Substitutions in a minibinder against a pentapeptide repeat protein

The target was a pentapeptide repeat-containing protein from the Terrabacteria group, possibly a single domain of it. The binding site lay near its N-terminus, across short strands and their neighboring loops.

Target sequence: MTKQDLSLSVFTNENYKNLRYTSSSFRNSMYDELEVNKSRFKNCNFNEGIFKNIEAICNCKFTTCGFNNCIFEDVHFYKNQFKDSTFVNTPFDQSVFNSTLFQNAMFDSNLIRSVKWTDIIFKNVSFKNVEIEGTTFKDVKFKNCEFKNVIITNSTMSQKLMNELQKQDVTLENIDTSI

Starting binder, 63 residues: MEIDYEAYYERNRKHILEAADDPEKLRRIKAFIEKVLKDDITEEGKKVAKLLIELIDELLRRN

Predicted complex (target, then binder):
């Protein structure tokens, strides 16, 4: 599917599989109680999206996609790739990321609260004006990443990761390193 | 790039009807479509959104 306008839409109660969208708009859409599997999105606009109560987004690849001014709440991501993608002014709450790669991505002006990251690679990623609270970092790697005005509070991570982040423009408060 | 309002209506109507016995989900969908009415949309888009809201309101009255 190419150059489709699916903006302003309700996506719910579906198990989407093998979707392929290029240069398409999903702007200002609602995603609620659904699954997306084995799908590819290239140069797609997901801006202003409301993603809530999503059982699984699994084995998906997002390349050159915008997730700006979105809301993610209770969303489960497994085995995904986000490449050349942006997350500007986009809160995440009560969400799970597992076995996922972020490459050449940008996070700017985000509140990340009560998130669990397990087996995550951030490669060539920029984090600017990001506040992370109540979040678990398990087996998380930052490779060639930039940090500007990042605050992490009430969170759990390995001592090794904490030591790495202390060398960055990251403020760390109340960190549990028992993992 | 333009919305296919016939497909848009049918797709959204399907999901609304699927939620007929779930008033909390109907309220979430209605709130979203009310947000859509505040977007920069065409007159055709406004008519379709209002029809979807009317359907939701009818289903909510049945609960």
């Amino acid at each position: 599917m190419t150059k489709q306008d699916l903006s302003l839409s309700v996506f719910t109660n579906e198990n989407y599989k093998n979707l392929r969208y290029t240069s398409s708009s999903f702007r200002n859409s609602m995603y609620d109680e659904l699954e997306v599997n084995k799908s590819r999105f290239k140069n797609c606009n997901f801006n202003e999206g409301i993603f809530k109560n999503i059982e699984a987004i699994c084995n998906c690849k997002f390349t050159t996609c915008g997730f700006n001014n979105c809301i993610f709440e209770d969303v489960h991501f497994y085995k995904n790739q986000f490449k050349d993608s942006t997350f500007v002014n986009t809160p995440f709450d009560q969400s799970v990321f597992n076995s996922t790669l972020f490459q050449n991505a940008m996070f700017d002006s985000n509140l990340i609260r009560s998130v669990k990251w397990t087996d995550i690679i951030f490669k060539n990623v920029s984090f600017k004006n990001v506040e992370i609270e109540g979040t678990t970092f398990k087996d998380v790697k930052f490779k060639n990443c930039e940090f500007k005005n990042v605050i992490i509070t009430n969170s759990t991570m390995s001592q090794k990761l904490m030591n790495e982040l202390q060398k960055q423009d990251v403020t760390l408060e109340n960190i549990d390193t028992s993992i | 790039m333009e919305i296919d309002y016939e497909a848009y209506y049918e797709r959204n109507r399907k999901h609304i009807l699927e939620a007929a016995d779930d008033p909390e989900k109907l309220r979430r969908i209605k709130a979203f479509i009310e947000k859509v009415l505040k977007d920069d949309i065409t007159e055709e888009g406004k008519k379709v959104a209002k029809l979807l809201i009317e359907l939701i309101d009818e289903l909510l009255r049945r609960n």

The binder's first helix ran along target residues Leu8 to Glu14, while its second covered Leu8, Val10 and Met30 and reached the acidic Asp32 and Glu33. All structures and binding effects described here were computed, not measured. Each trial altered the running best, initially the starting binder.

Lys25Pro, in the second helix, was predicted to diminish binding sharply. Lysine had hydrogen-bonded to target Thr12 and formed a salt bridge with Glu33, whereas the variant could not be placed reliably. Proline lacks the charge and can distort a helix, and either might have been responsible.

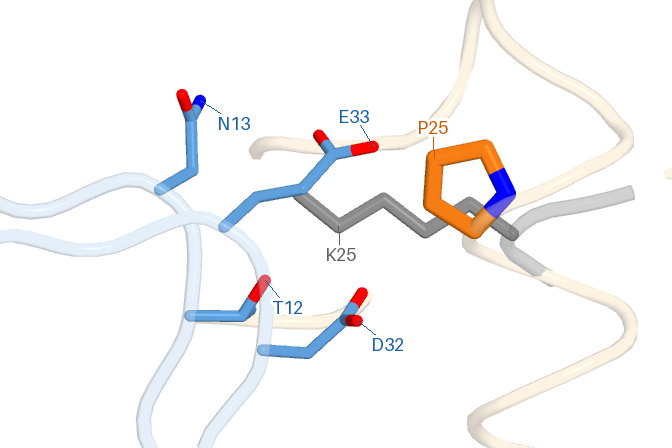
Lys25Pro near target Thr12, Asn13, Asp32 and Glu33, with the old side chain gray, the new one orange and target residues blue. The close-ups each come from a single predicted structure, whose polar contacts are dashed; only those that persist from model to model count as bonds in the text.

With His15Arg, in the first helix, the modelled interaction got much weaker. Histidine had rested against target Thr12 and Glu14, hydrogen-bonding to the Thr12 backbone. No dependable binding arrangement emerged with arginine, which was perhaps too long for the space.

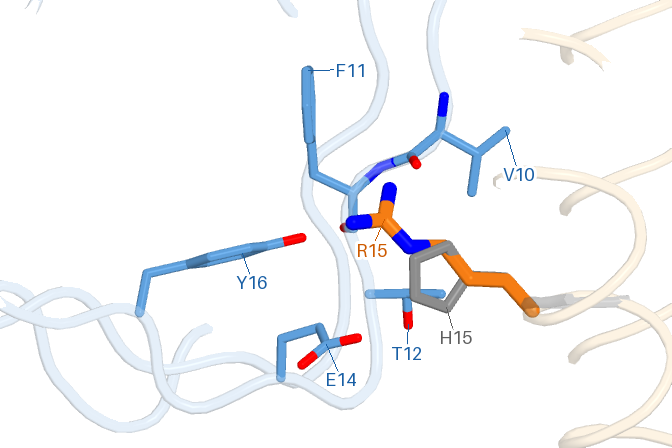
His15Arg, overlaid on the earlier design's pose, near target Val10, Thr12 and Glu14.

Next door, Lys14Met was predicted to diminish binding greatly. The lysine had formed a salt bridge with target Glu14, while methionine made no lasting contact. Methionine is similarly long but neutral, suggesting that the positive charge mattered.

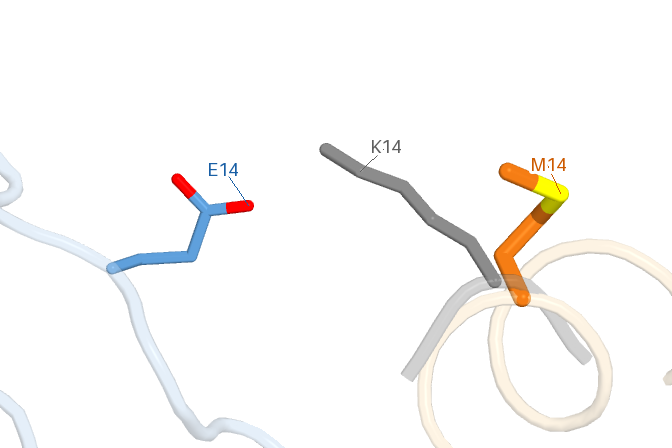
Lys14Met beside target Glu14.

Asn12Arg, also in the first helix, made the modelled interaction far weaker. Asparagine had hydrogen-bonded to the backbone of target Val10, and the variant's position on the target was uncertain. Arginine probably could not reproduce that close-range bond.

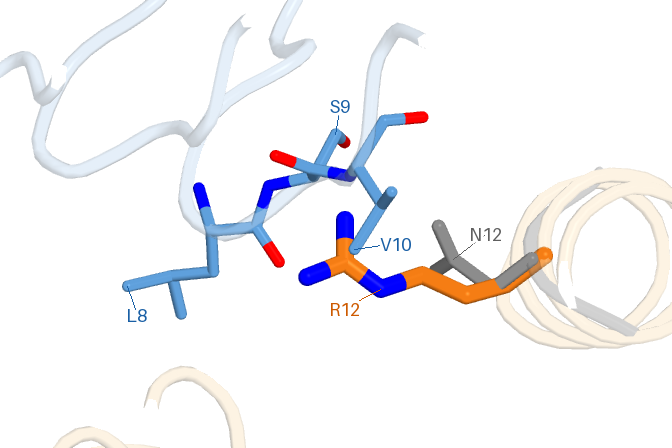
Asn12Arg, overlaid on the earlier design's pose, near target Leu8, Ser9 and Val10.

Ile3Tyr + Lys35Tyr was predicted to diminish binding. In the N-terminal loop, Tyr3 stayed against target Asp5 but traded Leu8 for Ser7, bonding to its backbone. In the second helix, Tyr35 only grazed target Asn28, giving up lysine's hydrogen bond there and its contact with Ile50. The binder's Met1 also lost much of its packing. Neither substitution could be blamed individually.

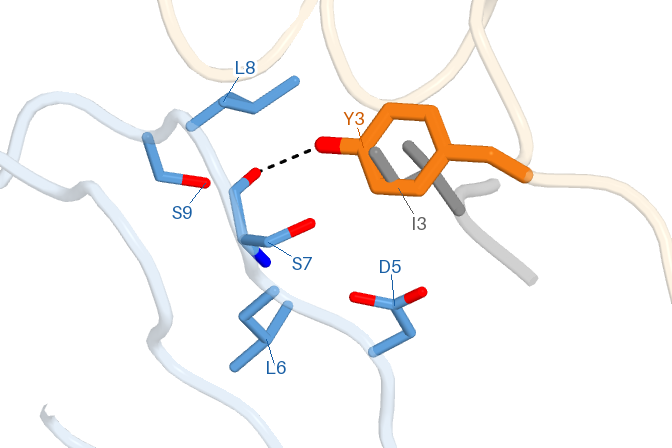
Ile3Tyr near target Asp5, Ser7 and Leu8.

Glu18Ser, in the first helix, was predicted to boost binding and became the running best. Glutamate had hydrogen-bonded to target Asn13 but sat close to the like-charged Glu14. Serine kept a bond to Asn13 and added packing and a backbone hydrogen bond there. Relief of repulsion and a closer fit plausibly outweighed losses such as the salt bridge from binder Arg28 to target Glu33.

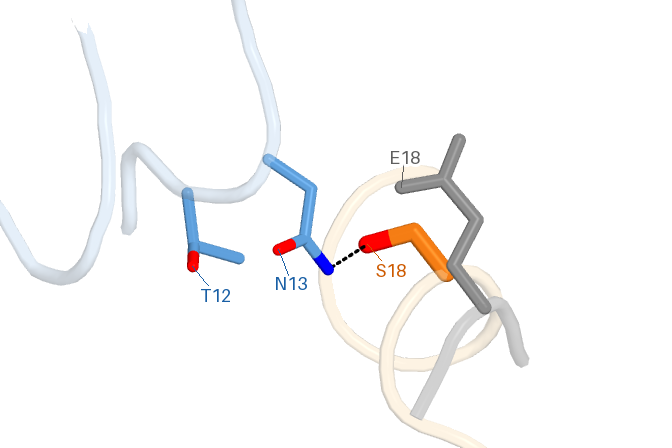
Glu18Ser beside target Thr12 and Asn13.

Tyr5Trp left the modelled interaction essentially unchanged and was not kept. This first-helix tyrosine had no persistent target contact, and tryptophan merely brushed target Leu8, apparently too far away for the larger ring to help.

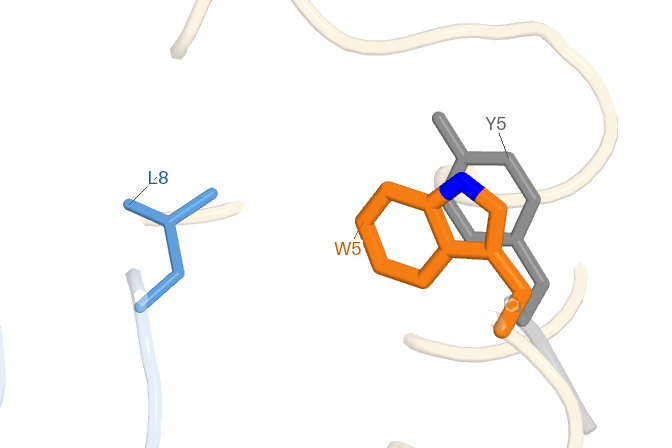
Tyr5Trp near target Leu8.

For Ala19Leu + Phe32Tyr, predicted binding diminished steeply. Ala19, in the first helix, had only just reached target Asn13. Phe32, in the second, had nestled among target Leu8, Ser9, Val10, Asn28, Ser29 and Met30. The variant had no trustworthy placement. Burying a hydroxyl could have been costly, as could leucine's bulk, and the trial did not separate them.

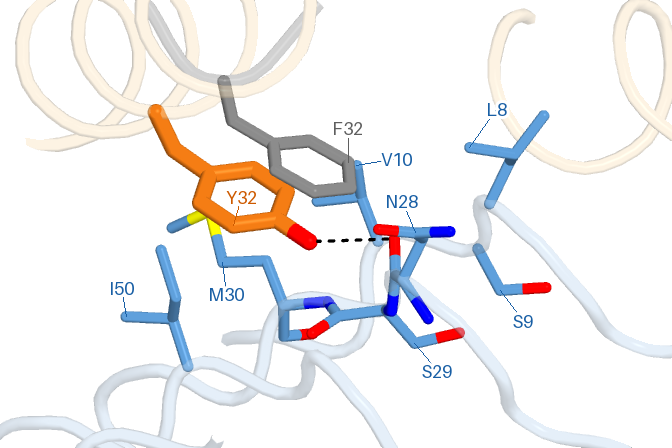
Phe32Tyr among target Leu8, Val10, Asn28 and Met30.

The modelled interaction got stronger with His15Ala, which joined Ser18 in the running best. Histidine had by then been touching target Val10, Phe11, Thr12 and Glu14, with hydrogen bonds to Glu14, Tyr16 and the Val10 backbone. Alanine simply rested on Val10, so the contacts alone did not explain the gain. Together with the arginine result, it suggested a tight space suited to a small, helix-favoring residue.

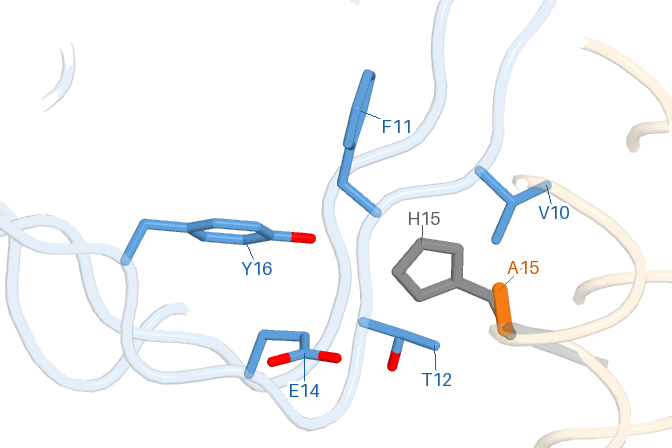
His15Ala near target Val10, Phe11, Thr12, Glu14 and Tyr16.

Ala19Ser made little difference to predicted binding and was set aside. Serine turned a glancing contact with target Asn13 into a hydrogen bond. Such a bond may gain little when both partners could instead bond to water.

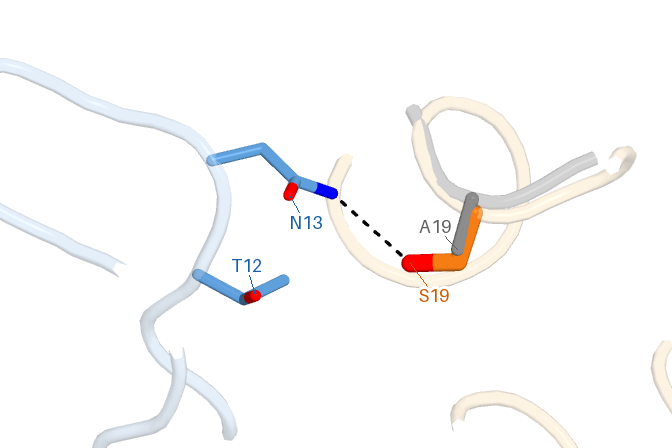
Ala19Ser beside target Thr12 and Asn13.

With Ile41Leu, in the loop after the second helix, the modelled interaction stayed about level, and Ile41 was retained. Leucine sat more fully against target Leu8 than isoleucine had, but the extra hydrophobic contact brought no clear benefit.

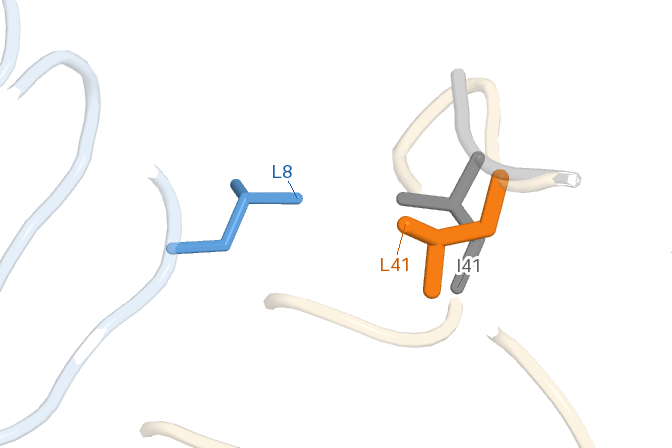
Ile41Leu beside target Leu8.

Lys25Leu + Phe32Met was predicted to diminish binding severely. Leucine could replace neither lysine's hydrogen bonds to target Thr12 and Asn13 nor its salt bridge with Glu33, while methionine swapped the ring over target Val10 and Met30 for a flexible chain. The complex could not be modelled with confidence, and either change might have been the cause.

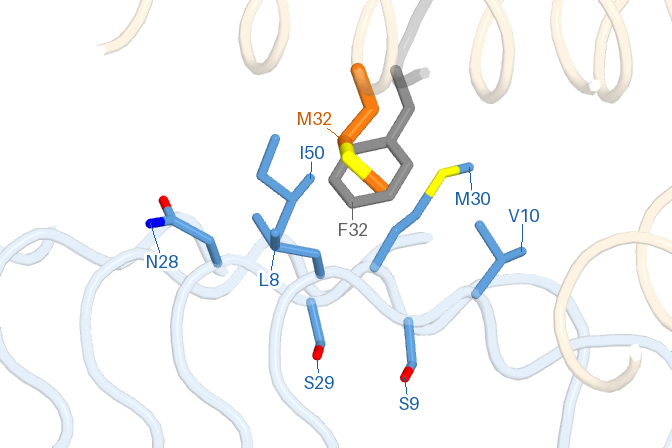
Phe32Met among target Leu8, Val10, Asn28 and Met30.

Asn12Ala weakened the modelled interaction considerably. The hydrogen bond to the target Val10 backbone vanished, and alanine made no stable contact. Binder Arg11 also left target Phe11, and binder Ser18 lost its backbone bond to Asn13, suggesting that the asparagine helped position the whole helix.

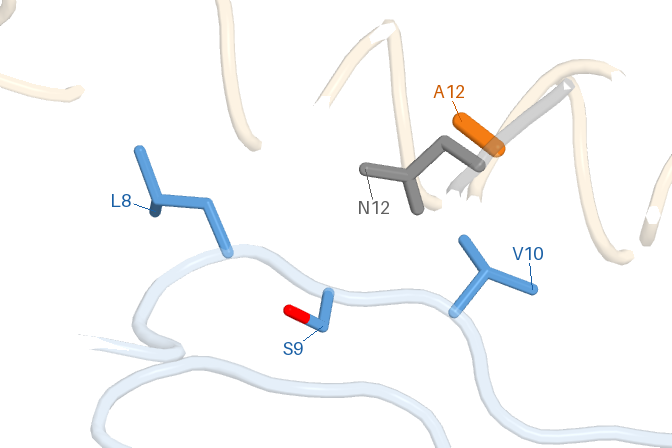
Asn12Ala near target Leu8, Ser9 and Val10.

Phe32Leu was predicted to diminish binding by a wide margin. Of phenylalanine's target partners, leucine kept only Met30, while picking up Ile50. Binder Asp39 also lost its salt bridge with target Arg27 and its hydrogen bond to Asn28. Hydrophobicity alone seemed insufficient, and the broad, flat ring was probably needed to seat the second helix.

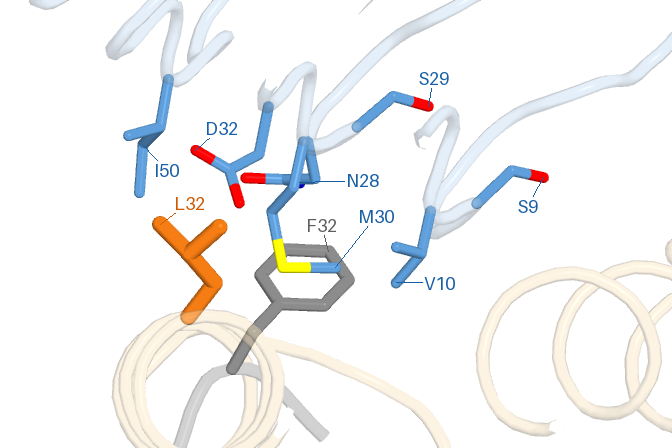
Phe32Leu near target Val10, Asn28, Met30 and Ile50.

The modelled interaction got much weaker with Met1Leu + Asn12Asp. At the binder's N-terminus, leucine kept target Lys3 and Asp5 but lost Gln4, Ser24 and Ser25. Asp12 still bonded to the target Val10 backbone and touched Ser9 and Val10, but binder Tyr8 lost its bond to the Leu8 backbone. Aspartate cannot donate hydrogen bonds as asparagine's amide does, though its share of the damage was not isolated.

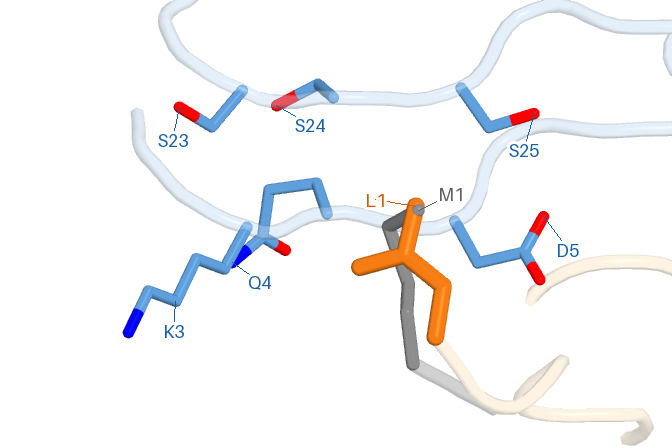
Met1Leu near target Lys3, Gln4, Asp5, Ser24 and Ser25.

Tyr5Trp + Asp39Glu was predicted to boost binding, and both entered the running best. Trp5 had no sustained target contact. In the loop after the second helix, Glu39 preserved aspartate's packing on target Leu8, salt bridge with Arg27 and hydrogen bond to Asn28, but no longer lay close to the like-charged Glu48. Since Tyr5Trp had been neutral in an earlier background, reduced repulsion was a plausible explanation, though Asp39Glu was never tried alone.

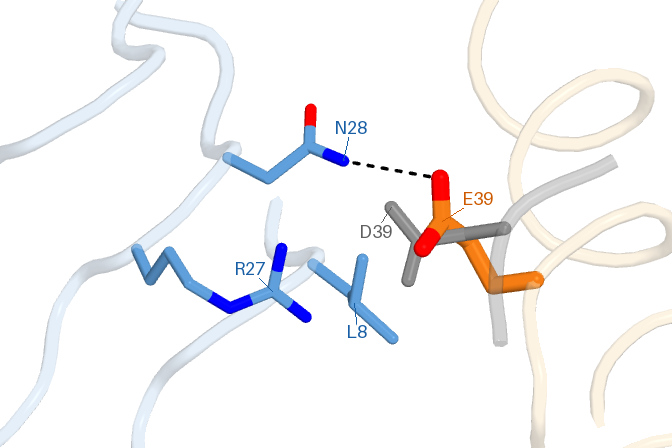
Asp39Glu near target Leu8, Arg27 and Asn28.

Asn12Trp was predicted to diminish binding drastically. Asparagine had lain against target Ser9 while bonding to the Val10 backbone, and the variant found no convincing position. The bulky ring probably could not fit where a compact amide had reached the strand.

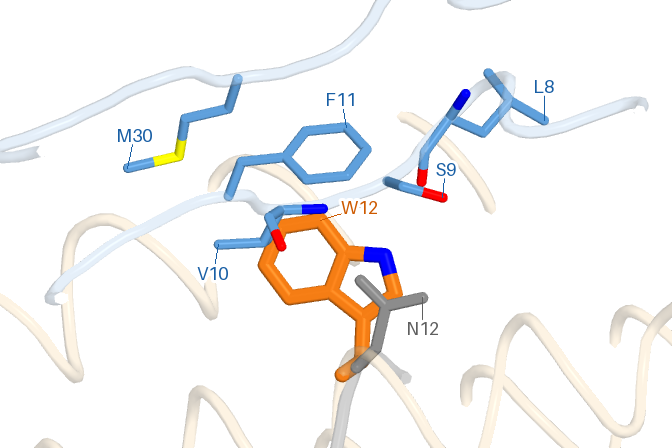
Asn12Trp, overlaid on the earlier design's pose, near target Ser9, Val10, Phe11 and Met30.

The best design overall carried Tyr5Trp + His15Ala + Glu18Ser + Asp39Glu. Its interface was modelled with confidence, and its predicted binding was far stronger than the starting binder's.

Final binder: MEIDWEAYYERNRKAILSAADDPEKLRRIKAFIEKVLKEDITEEGKKVAKLLIELIDELLRRN

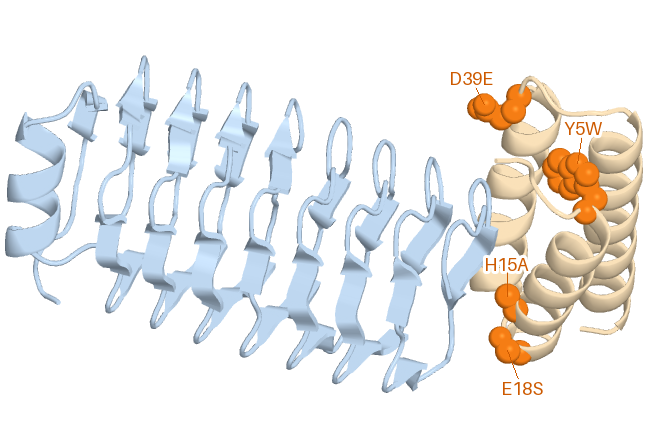
The whole final complex, with the target pale blue, the binder pale orange and the side chains that differ from the start as orange spheres.

For this target, the predictions favored a binder anchored by Phe32 on the patch around target Leu8, Val10 and Met30, and by Asn12 bonded to the target Val10 backbone. They favored positive side chains at binder position 14, facing target Glu14, and probably at 25, facing target Glu33. Small residues suited the first helix, with alanine at 15 against target Val10 and serine at 18 against Asn13. At binder position 39, they leaned toward glutamate, which reached target Arg27 while staying clear of Glu48. The things to avoid were replacing Asn12 or Phe32, a long side chain at 15, proline at 25, and acidic groups beside the target's own. Extra contacts from binder positions 5, 19 and 41 offered little predicted gain.